# Side-chain changes in a minibinder against archease

The target was the protein archease.

Target sequence: MKTYELIDHTADVGVKAYGKTISEAFENAAKGMFDIITDSSEIENIGQYIIELEAPDLEQLLVDFLSDLLFLNSAKNLVFGFFKVELDEKNNKLAAKIFGEKFNISKHKAGAEIKAVTYHMLEVKNKKPFHVQVLFDI

Starting binder sequence: MSDEDRAFLALMKKIKAILDADPDISNEELEALVYAEAKRLGLTVDYKGYRRGLRFQRRRARRRRARRQ

In silico complex, binder last:
């Protein structure tokens, strides 16, 4: 049932996320990030965005994916509760469907403000048990 | 996904390219480039939210540069 755990390190917060596949670990990292942003508020998954990315490796793909979500959060006032990630590991490509809604103060709590996705202690374990670890600057 | 949403995602890609090329570009110059492109694309701009997002992307680009070194 637990798909991620929060980690604290100095003044930073982060996520260690697990999955049956590495794609699922990416999905659960995004879920954990938005639980931080919304203080685990319930999010209705009524709007959809599609993200497509290429990067040199899986670690950069994870960072770029989460950073795009942060930009959508800040610029479009969106929060996301469901993520379907497809990875083409041979070509280091990511395609994702992400689902959520506009942030609404009468419905959602404001959690921590994330300033950046960091590379500190960044980990992508692409074999069983599949997991990722990422720290955020707050 | 709407045409506005597609345009915004294209803008995000351009922002990443600008910042990857020069993570230390001034805020004034970065905002001028970004807001001109947003206007060209017909995007509605929430300036406070855009500034936050640009800070996210600048920090990403600086940290990415540090990782390459």

Every structure and every effect on binding described here was predicted by computation rather than measured.

## Variant 1: R59L

R59L, in the binder's third helix, was predicted to be harmless, leaving the starting design as the running best. Arg59 had rested against the target's Ala116 and formed a salt bridge with its Asp137. Leucine gave up the charge pair and only grazed Ala116, which suggested that this salt bridge contributed little.

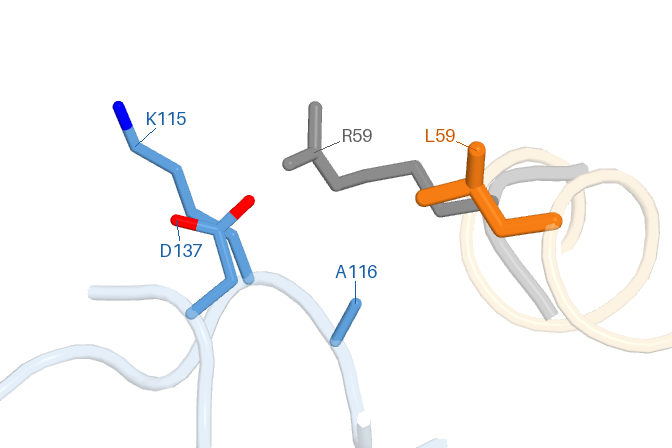
R59L, with the old side chain in gray, the new one in orange, and target residues Lys115, Ala116 and Asp137 in blue. Each close-up shows one of several predicted models, with close polar atoms joined by dashes; only those that persist from model to model count as bonds in the text.

## Variant 2: D46V

The loop change D46V was predicted to be very harmful and was dropped. Binder Asp46 had only brushed the target's Ala75, yet with valine the binder could no longer be placed reliably. So slight a contact did not explain the loss. Aspartate often steadies a turn by hydrogen bonding to nearby backbone, so the damage may have been to the binder's own shape.

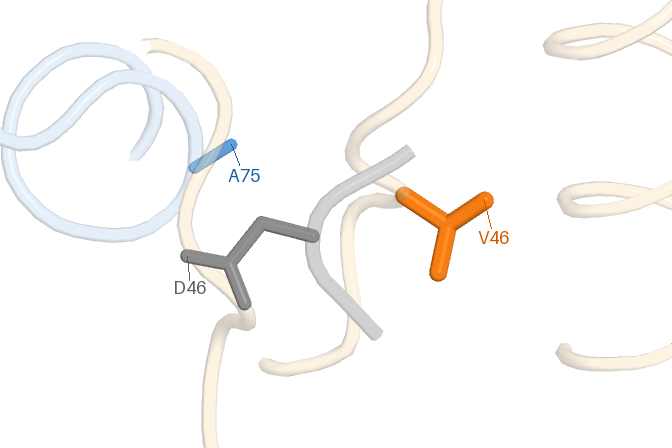
D46V near target Ala75, with the variant laid onto the earlier design's pose.

## Variant 3: R59Y

Tyrosine at binder position 59, R59Y, came out as very harmful in the prediction. Where arginine had reached the target's Ala116 and Asp137, the variant had no dependable binding arrangement. Since leucine had shed the charge without penalty, the likelier problem was fitting a broad, rigid ring against these target strands.

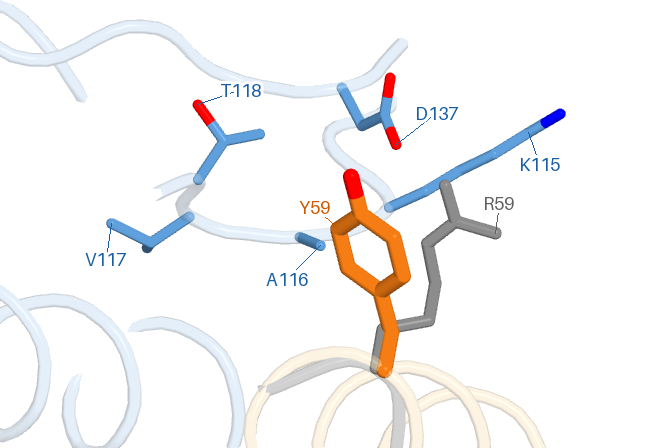
R59Y overlaid on the earlier design's pose, with target Lys115, Ala116, Val117, Thr118 and Asp137.

## Variant 4: Y50K

Y50K, early in the third helix, was also predicted to be very harmful. The ring of binder Tyr50 had lain against the target's Ala75, and with lysine the docking became uncertain. An alanine methyl group offers a small nonpolar surface, which an aromatic ring probably covered better than a flexible, charged chain could.

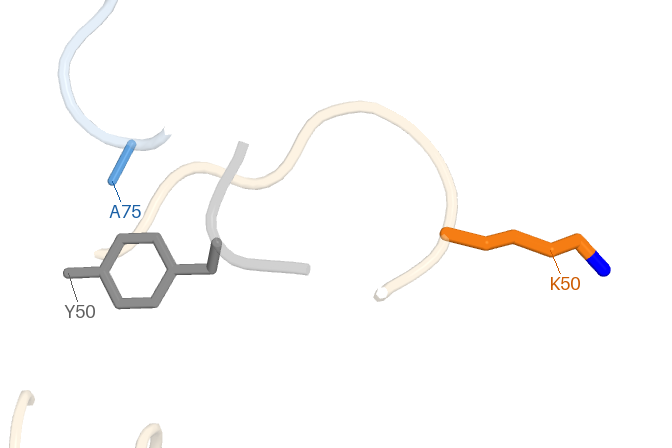
Y50K beside target Ala75, with the variant superimposed on the earlier design's pose.

## Variant 5: L54R

The prediction for L54R was strongly harmful, and the running best stood. Leu54, on the binder's third helix, had made only glancing contact with the target's Phe71, and the arginine variant gave no trustworthy complex. That contact alone hardly accounted for the effect. A long, charged side chain may have disturbed nonpolar packing near Phe71 or within the binder.

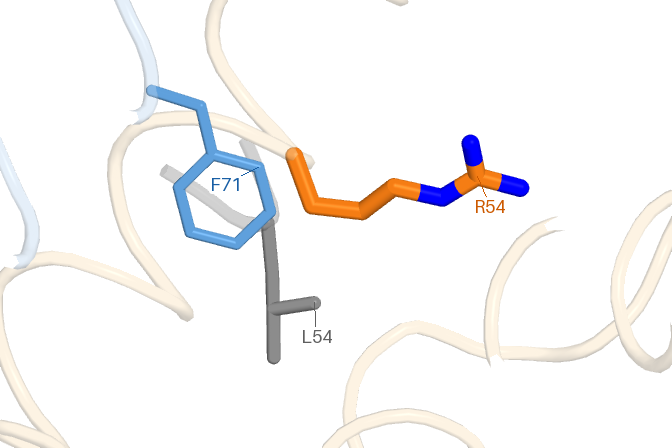
L54R and target Phe71, with the variant set onto the earlier design's pose.

## Variant 6: I15Q

In the binder's first helix, I15Q was predicted to be harmful. Ile15 had sat against the target's Phe71, a natural pairing of branched hydrocarbon and aromatic ring. Glutamine left the binder's placement in doubt, plausibly because its polar amide was a poor substitute for the compact, greasy shape of isoleucine.

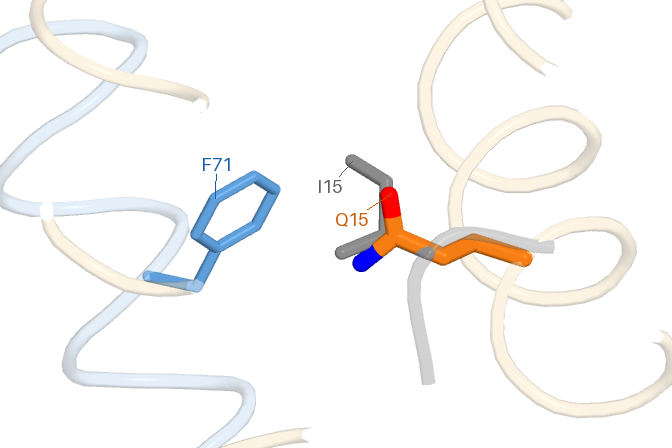
I15Q next to target Phe71.

## Variant 7: F56R

F56R was harmless by prediction, but brought no gain and was not kept. On the binder's third helix, Phe56 had contacted the target's Leu70, Ser74 and Lys115. Arginine stayed against Leu70 and hydrogen bonded to the target's Asn73 and to the backbone of Leu70 and Ile114.

Elsewhere, binder Lys16 settled against target Asp68, while binder Arg52 lost its packing with target Glu113. The new polar bonds seemed roughly to repay the loss of the ring.

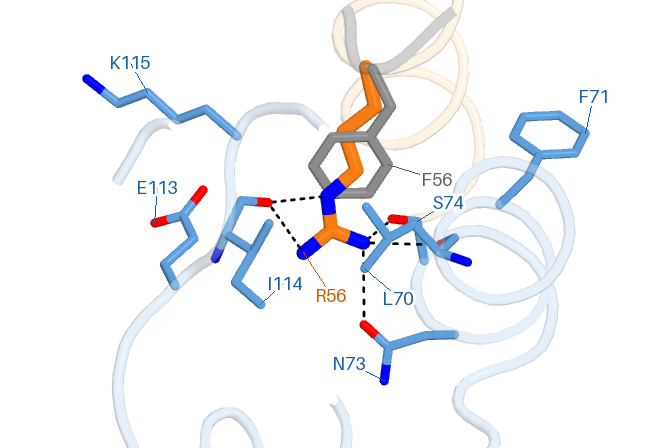
F56R among target Leu70, Phe71, Asn73, Ser74, Glu113, Ile114 and Lys115.

## Variant 8: I15W

With I15W, the predicted effect was very harmful. The contact between binder Ile15 and target Phe71 gave way to a complex with no well-defined geometry. Tryptophan is hydrophobic but much larger than isoleucine, so together with the glutamine result this suggested that size mattered here as well as nonpolar character.

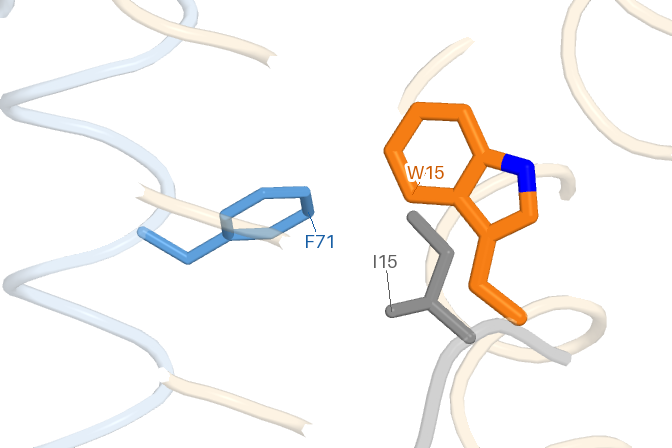
I15W beside target Phe71.

## Variant 9: R59V

R59V was predicted to be harmless and left the running best in place. Valine kept contact with the target's Ala116 while losing the salt bridge to Asp137, and neighboring binder Arg60 gained a backbone hydrogen bond with target Tyr119. As with leucine, a modest aliphatic side chain appeared sufficient at this position.

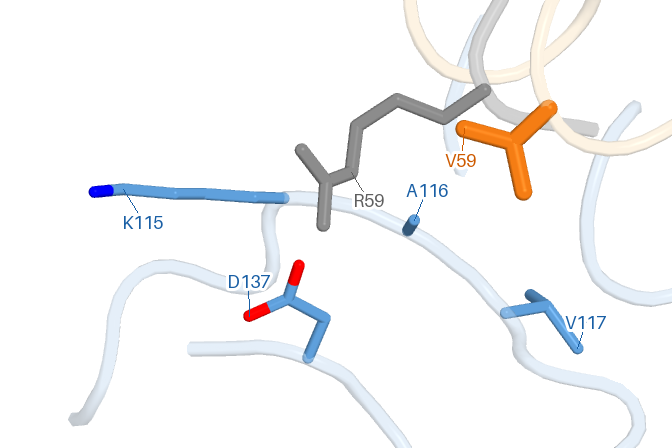
R59V with target Lys115, Ala116, Val117 and Asp137.

## Variant 10: R59F

Phenylalanine at the same site, R59F, was computed to be very harmful. Arginine's contacts with target Ala116 and Asp137 had no reliable counterpart, because the binder's position became uncertain. The resemblance to tyrosine pointed to the ring itself rather than the hydroxyl group: the site apparently took flexible or smaller side chains but not aromatic bulk.

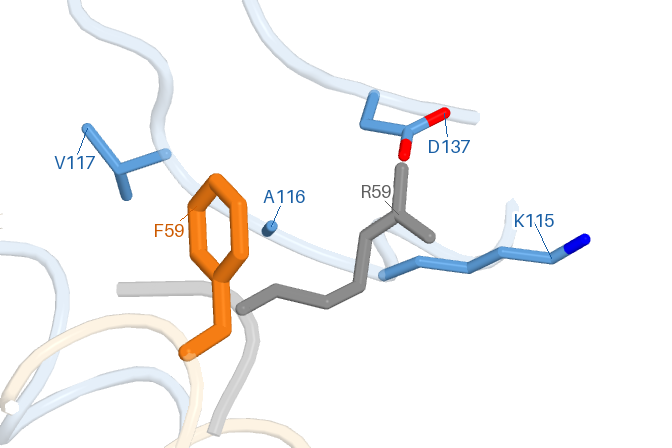
R59F facing target Lys115, Ala116, Val117 and Asp137.

## Variant 11: R55W

R55W, also in the third helix, was predicted to be harmful and was discarded. Binder Arg55 had made no persistent contact with the target, whereas tryptophan leaned on the target's Lys115 and Ala116. These added contacts did not explain the decline. One possibility was that a partly exposed indole served this position less well than a soluble, helix-favoring arginine.

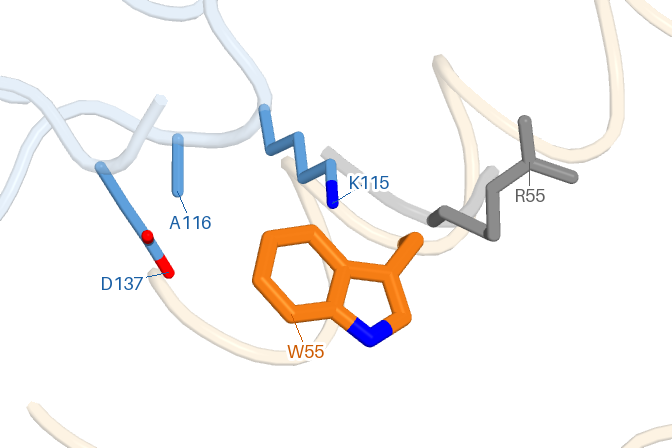
R55W near target Lys115, Ala116 and Asp137.

## Variant 12: R64N

Toward the end of the third helix, R64N registered as harmless in the prediction and was not carried forward. Binder Arg64 had lain along the target's Gln60, which the shorter asparagine scarcely reached. That contact therefore seemed to bear little of the load.

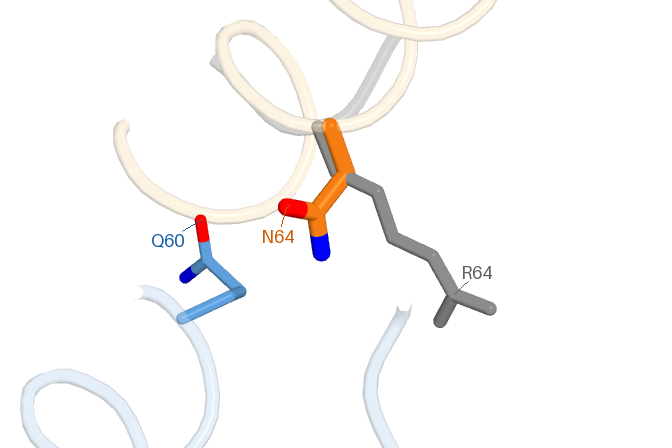
R64N and target Gln60, with the old binder laid onto the new pose.

## Variant 13: F8V

Predicted binding was about unchanged by F8V, a harmless change that was not retained. Phe8, in the binder's first helix, had spread across the target's Phe71, Leu72, Ala75 and Lys76, and valine reached only Lys76. Binder Tyr50 gained contact with target Phe71, while binder Met12 and Gln57 lost theirs with target Leu72 and Phe71, respectively. For all the surface it covered, the ring appeared dispensable.

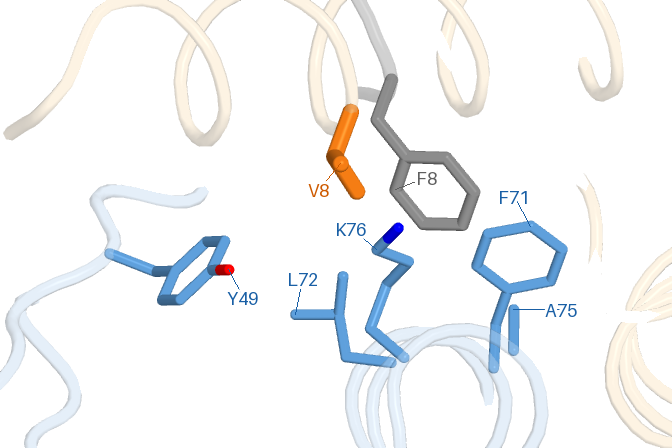
F8V with target Tyr49, Phe71, Leu72, Ala75 and Lys76.

## Variant 14: K16R

K16R was predicted to be very helpful, and this variant became the running best. Lys16, on the binder's first helix, had formed a salt bridge with the target's Asp68, and arginine preserved it. Farther along that helix, binder Leu9 came into contact with target Leu72.

Arginine reaches a little farther than lysine, and its flat guanidinium group can engage both oxygens of a carboxylate. A better-shaped charge pair may thus have seated the helix more favorably, although the small shift in contacts did not fully explain so large a gain.

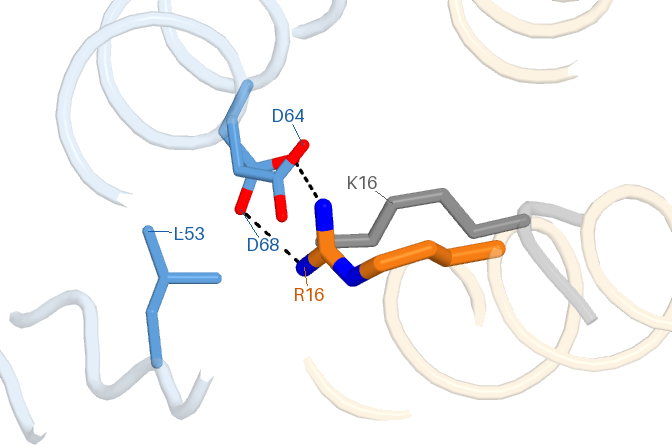
K16R beside target Leu53, Asp64 and Asp68.

## Variant 15: F56R

Repeated with Arg16 in place, F56R was again predicted to be harmless and again not kept. Binder Phe56 had by now been touching target Leu70, Ser74, Ile114 and Lys115. Arginine lay against Leu70 and Lys115 and made the same hydrogen bonds as before, to Asn73 and the backbone of Leu70 and Ile114.

Binder Tyr50 picked up target Phe71, but binder Met1 and Asp5 came away from target Tyr49, and binder Leu9 from target Leu72. The site around position 56 seemed to accept either an aromatic face or a long hydrogen-bond donor.

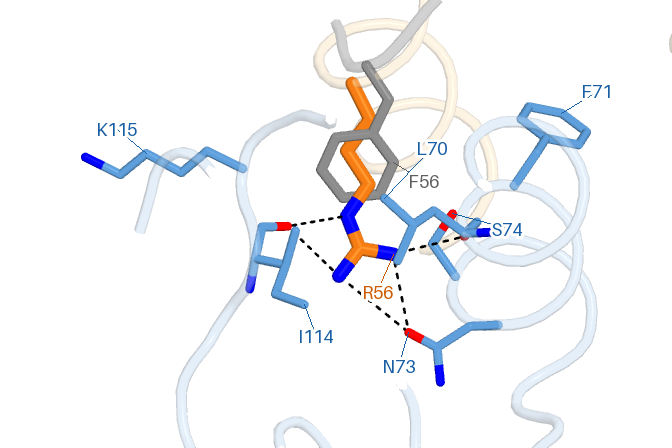
F56R among target Leu70, Phe71, Asn73, Ser74, Ile114 and Lys115.

## Variant 16: D5N

D5N, near the start of the first helix, was harmless in predicted terms and did not displace the running best. Like aspartate, asparagine rested on the target's Tyr49, and its amide added a hydrogen bond to the backbone of target Ile50. Binder Leu9 traded target Leu72 for Ile50, binder Tyr50 met target Phe71, and binder Met1 left Tyr49. The extra bond may have earned little because such groups are already well satisfied by water.

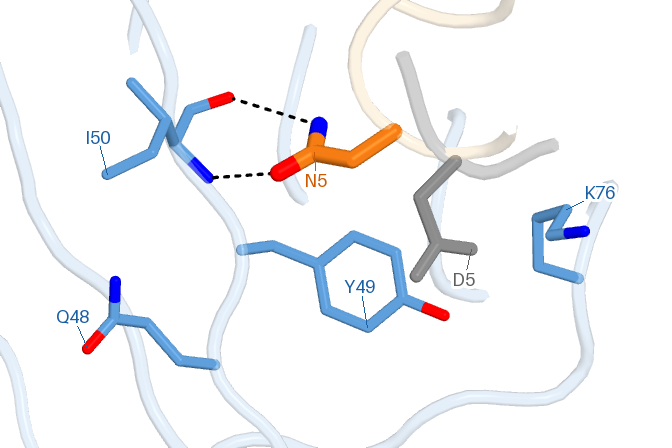
D5N with target Gln48, Tyr49, Ile50 and Lys76.

## Variant 17: F8Q

The prediction made F8Q very helpful, and it joined K16R in the running best. Where binder Phe8 had covered target Phe71, Leu72, Ala75 and Lys76, glutamine touched only Leu72. Nearby contacts shifted along the target's strand: binder Asp5 now met Ile50, and binder Leu9 met Ile50 and Ile51. Binder Met1 and Asp5 left target Tyr49, and binder Glu4 lost its salt bridge to target Lys76.

A slimmer side chain may have let the first helix settle against that strand. Removing the ring was probably not the whole story, since valine had made no difference, albeit before K16R. Glutamine is more polar and more comfortable in a helix, and either property could have mattered.

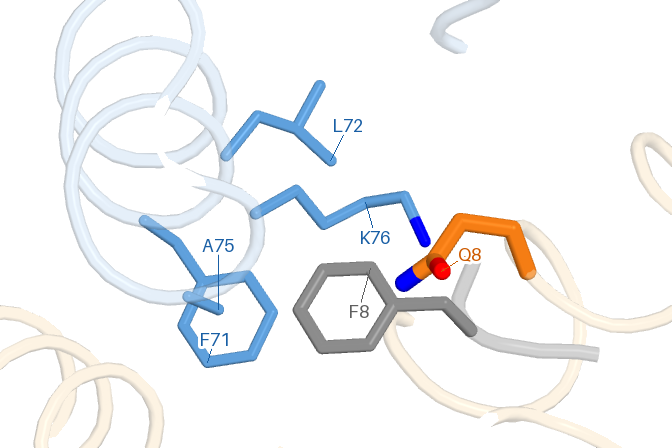
F8Q against target Phe71, Leu72, Ala75 and Lys76.

## Variant 18: R63D

The charge reversal R63D, in the third helix, was predicted to be helpful and was carried forward. In the running best, binder Arg63 had contacted target Ala116, Thr118 and Tyr119 and formed a salt bridge with Asp137. Aspartate kept only Tyr119.

Elsewhere, binder Glu4 regained its salt bridge to target Lys76, binder Gln8 reached the same lysine, and binder Leu54 closed onto target Phe71. Binder Met12, Phe56 and Gln57 lost packing with target Leu72, Ser74 and Phe71, respectively. The local contacts did not explain the gain, though an acid may have eased repulsion along this arginine-rich helix.

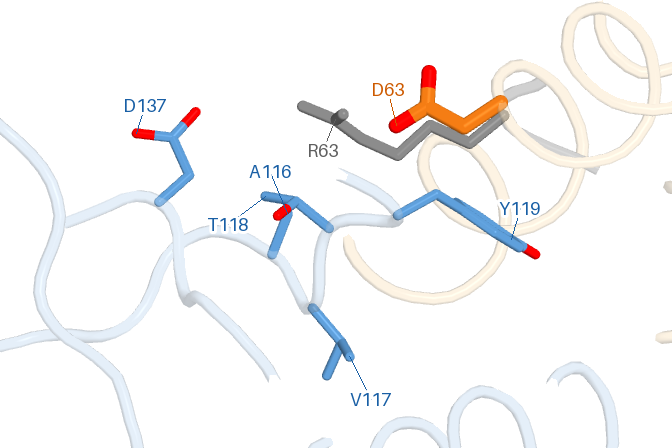
R63D with target Ala116, Val117, Thr118, Tyr119 and Asp137.

## The final design

The best design overall combined K16R, F8Q and R63D. It was predicted to be far better than the start, and its interface was modelled with confidence.

Final binder sequence: MSDEDRAQLALMKKIRAILDADPDISNEELEALVYAEAKRLGLTVDYKGYRRGLRFQRRRARDRRARRQ

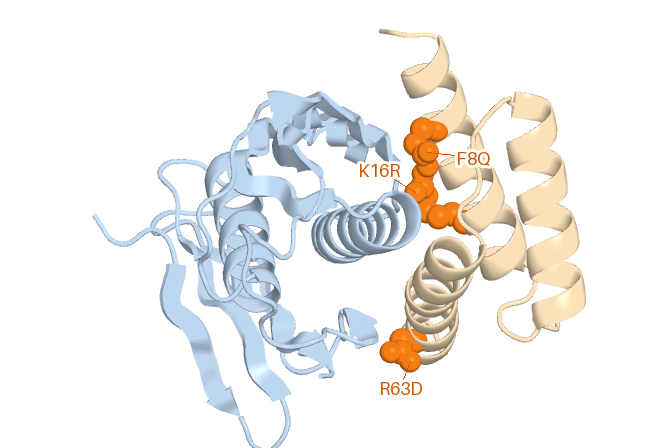
The whole final complex, with the target in pale blue, the binder in pale orange, and the side chains changed by F8Q, K16R and R63D as orange spheres.

## What archease wanted from a binder

The predictions favored nonpolar cover for the target's Phe71 and Ala75, supplied by binder Met12, Ile15, Tyr50 and Leu54. Isoleucine at 15, tyrosine at 50 and leucine at 54 each outdid every replacement tried. Beside them, binder Gly49 and Gly53 made backbone hydrogen bonds with target Ser74, although neither they nor Met12 were varied.

Around that patch, the predictions preferred arginine at binder position 16, paired with target Asp68; glutamine at 8, beside target Leu72 and Lys76; and aspartate at 63, against target Tyr119. Binder Glu4, Arg52 and Arg60 added untested salt bridges to target Lys76, Glu113 and Asp64, respectively. Other binder positions allowed a choice: phenylalanine or arginine at 56, arginine, leucine or valine at 59, and asparagine in place of Asp5 or Arg64.

The changes to avoid, according to the predictions, were positive charges at binder positions 50 and 54, a polar or oversized side chain at 15, aromatic rings at 55 and 59, and valine in place of the loop's Asp46. Side-chain shape and chemistry were better guides to predicted binding than the amount of target surface a residue touched.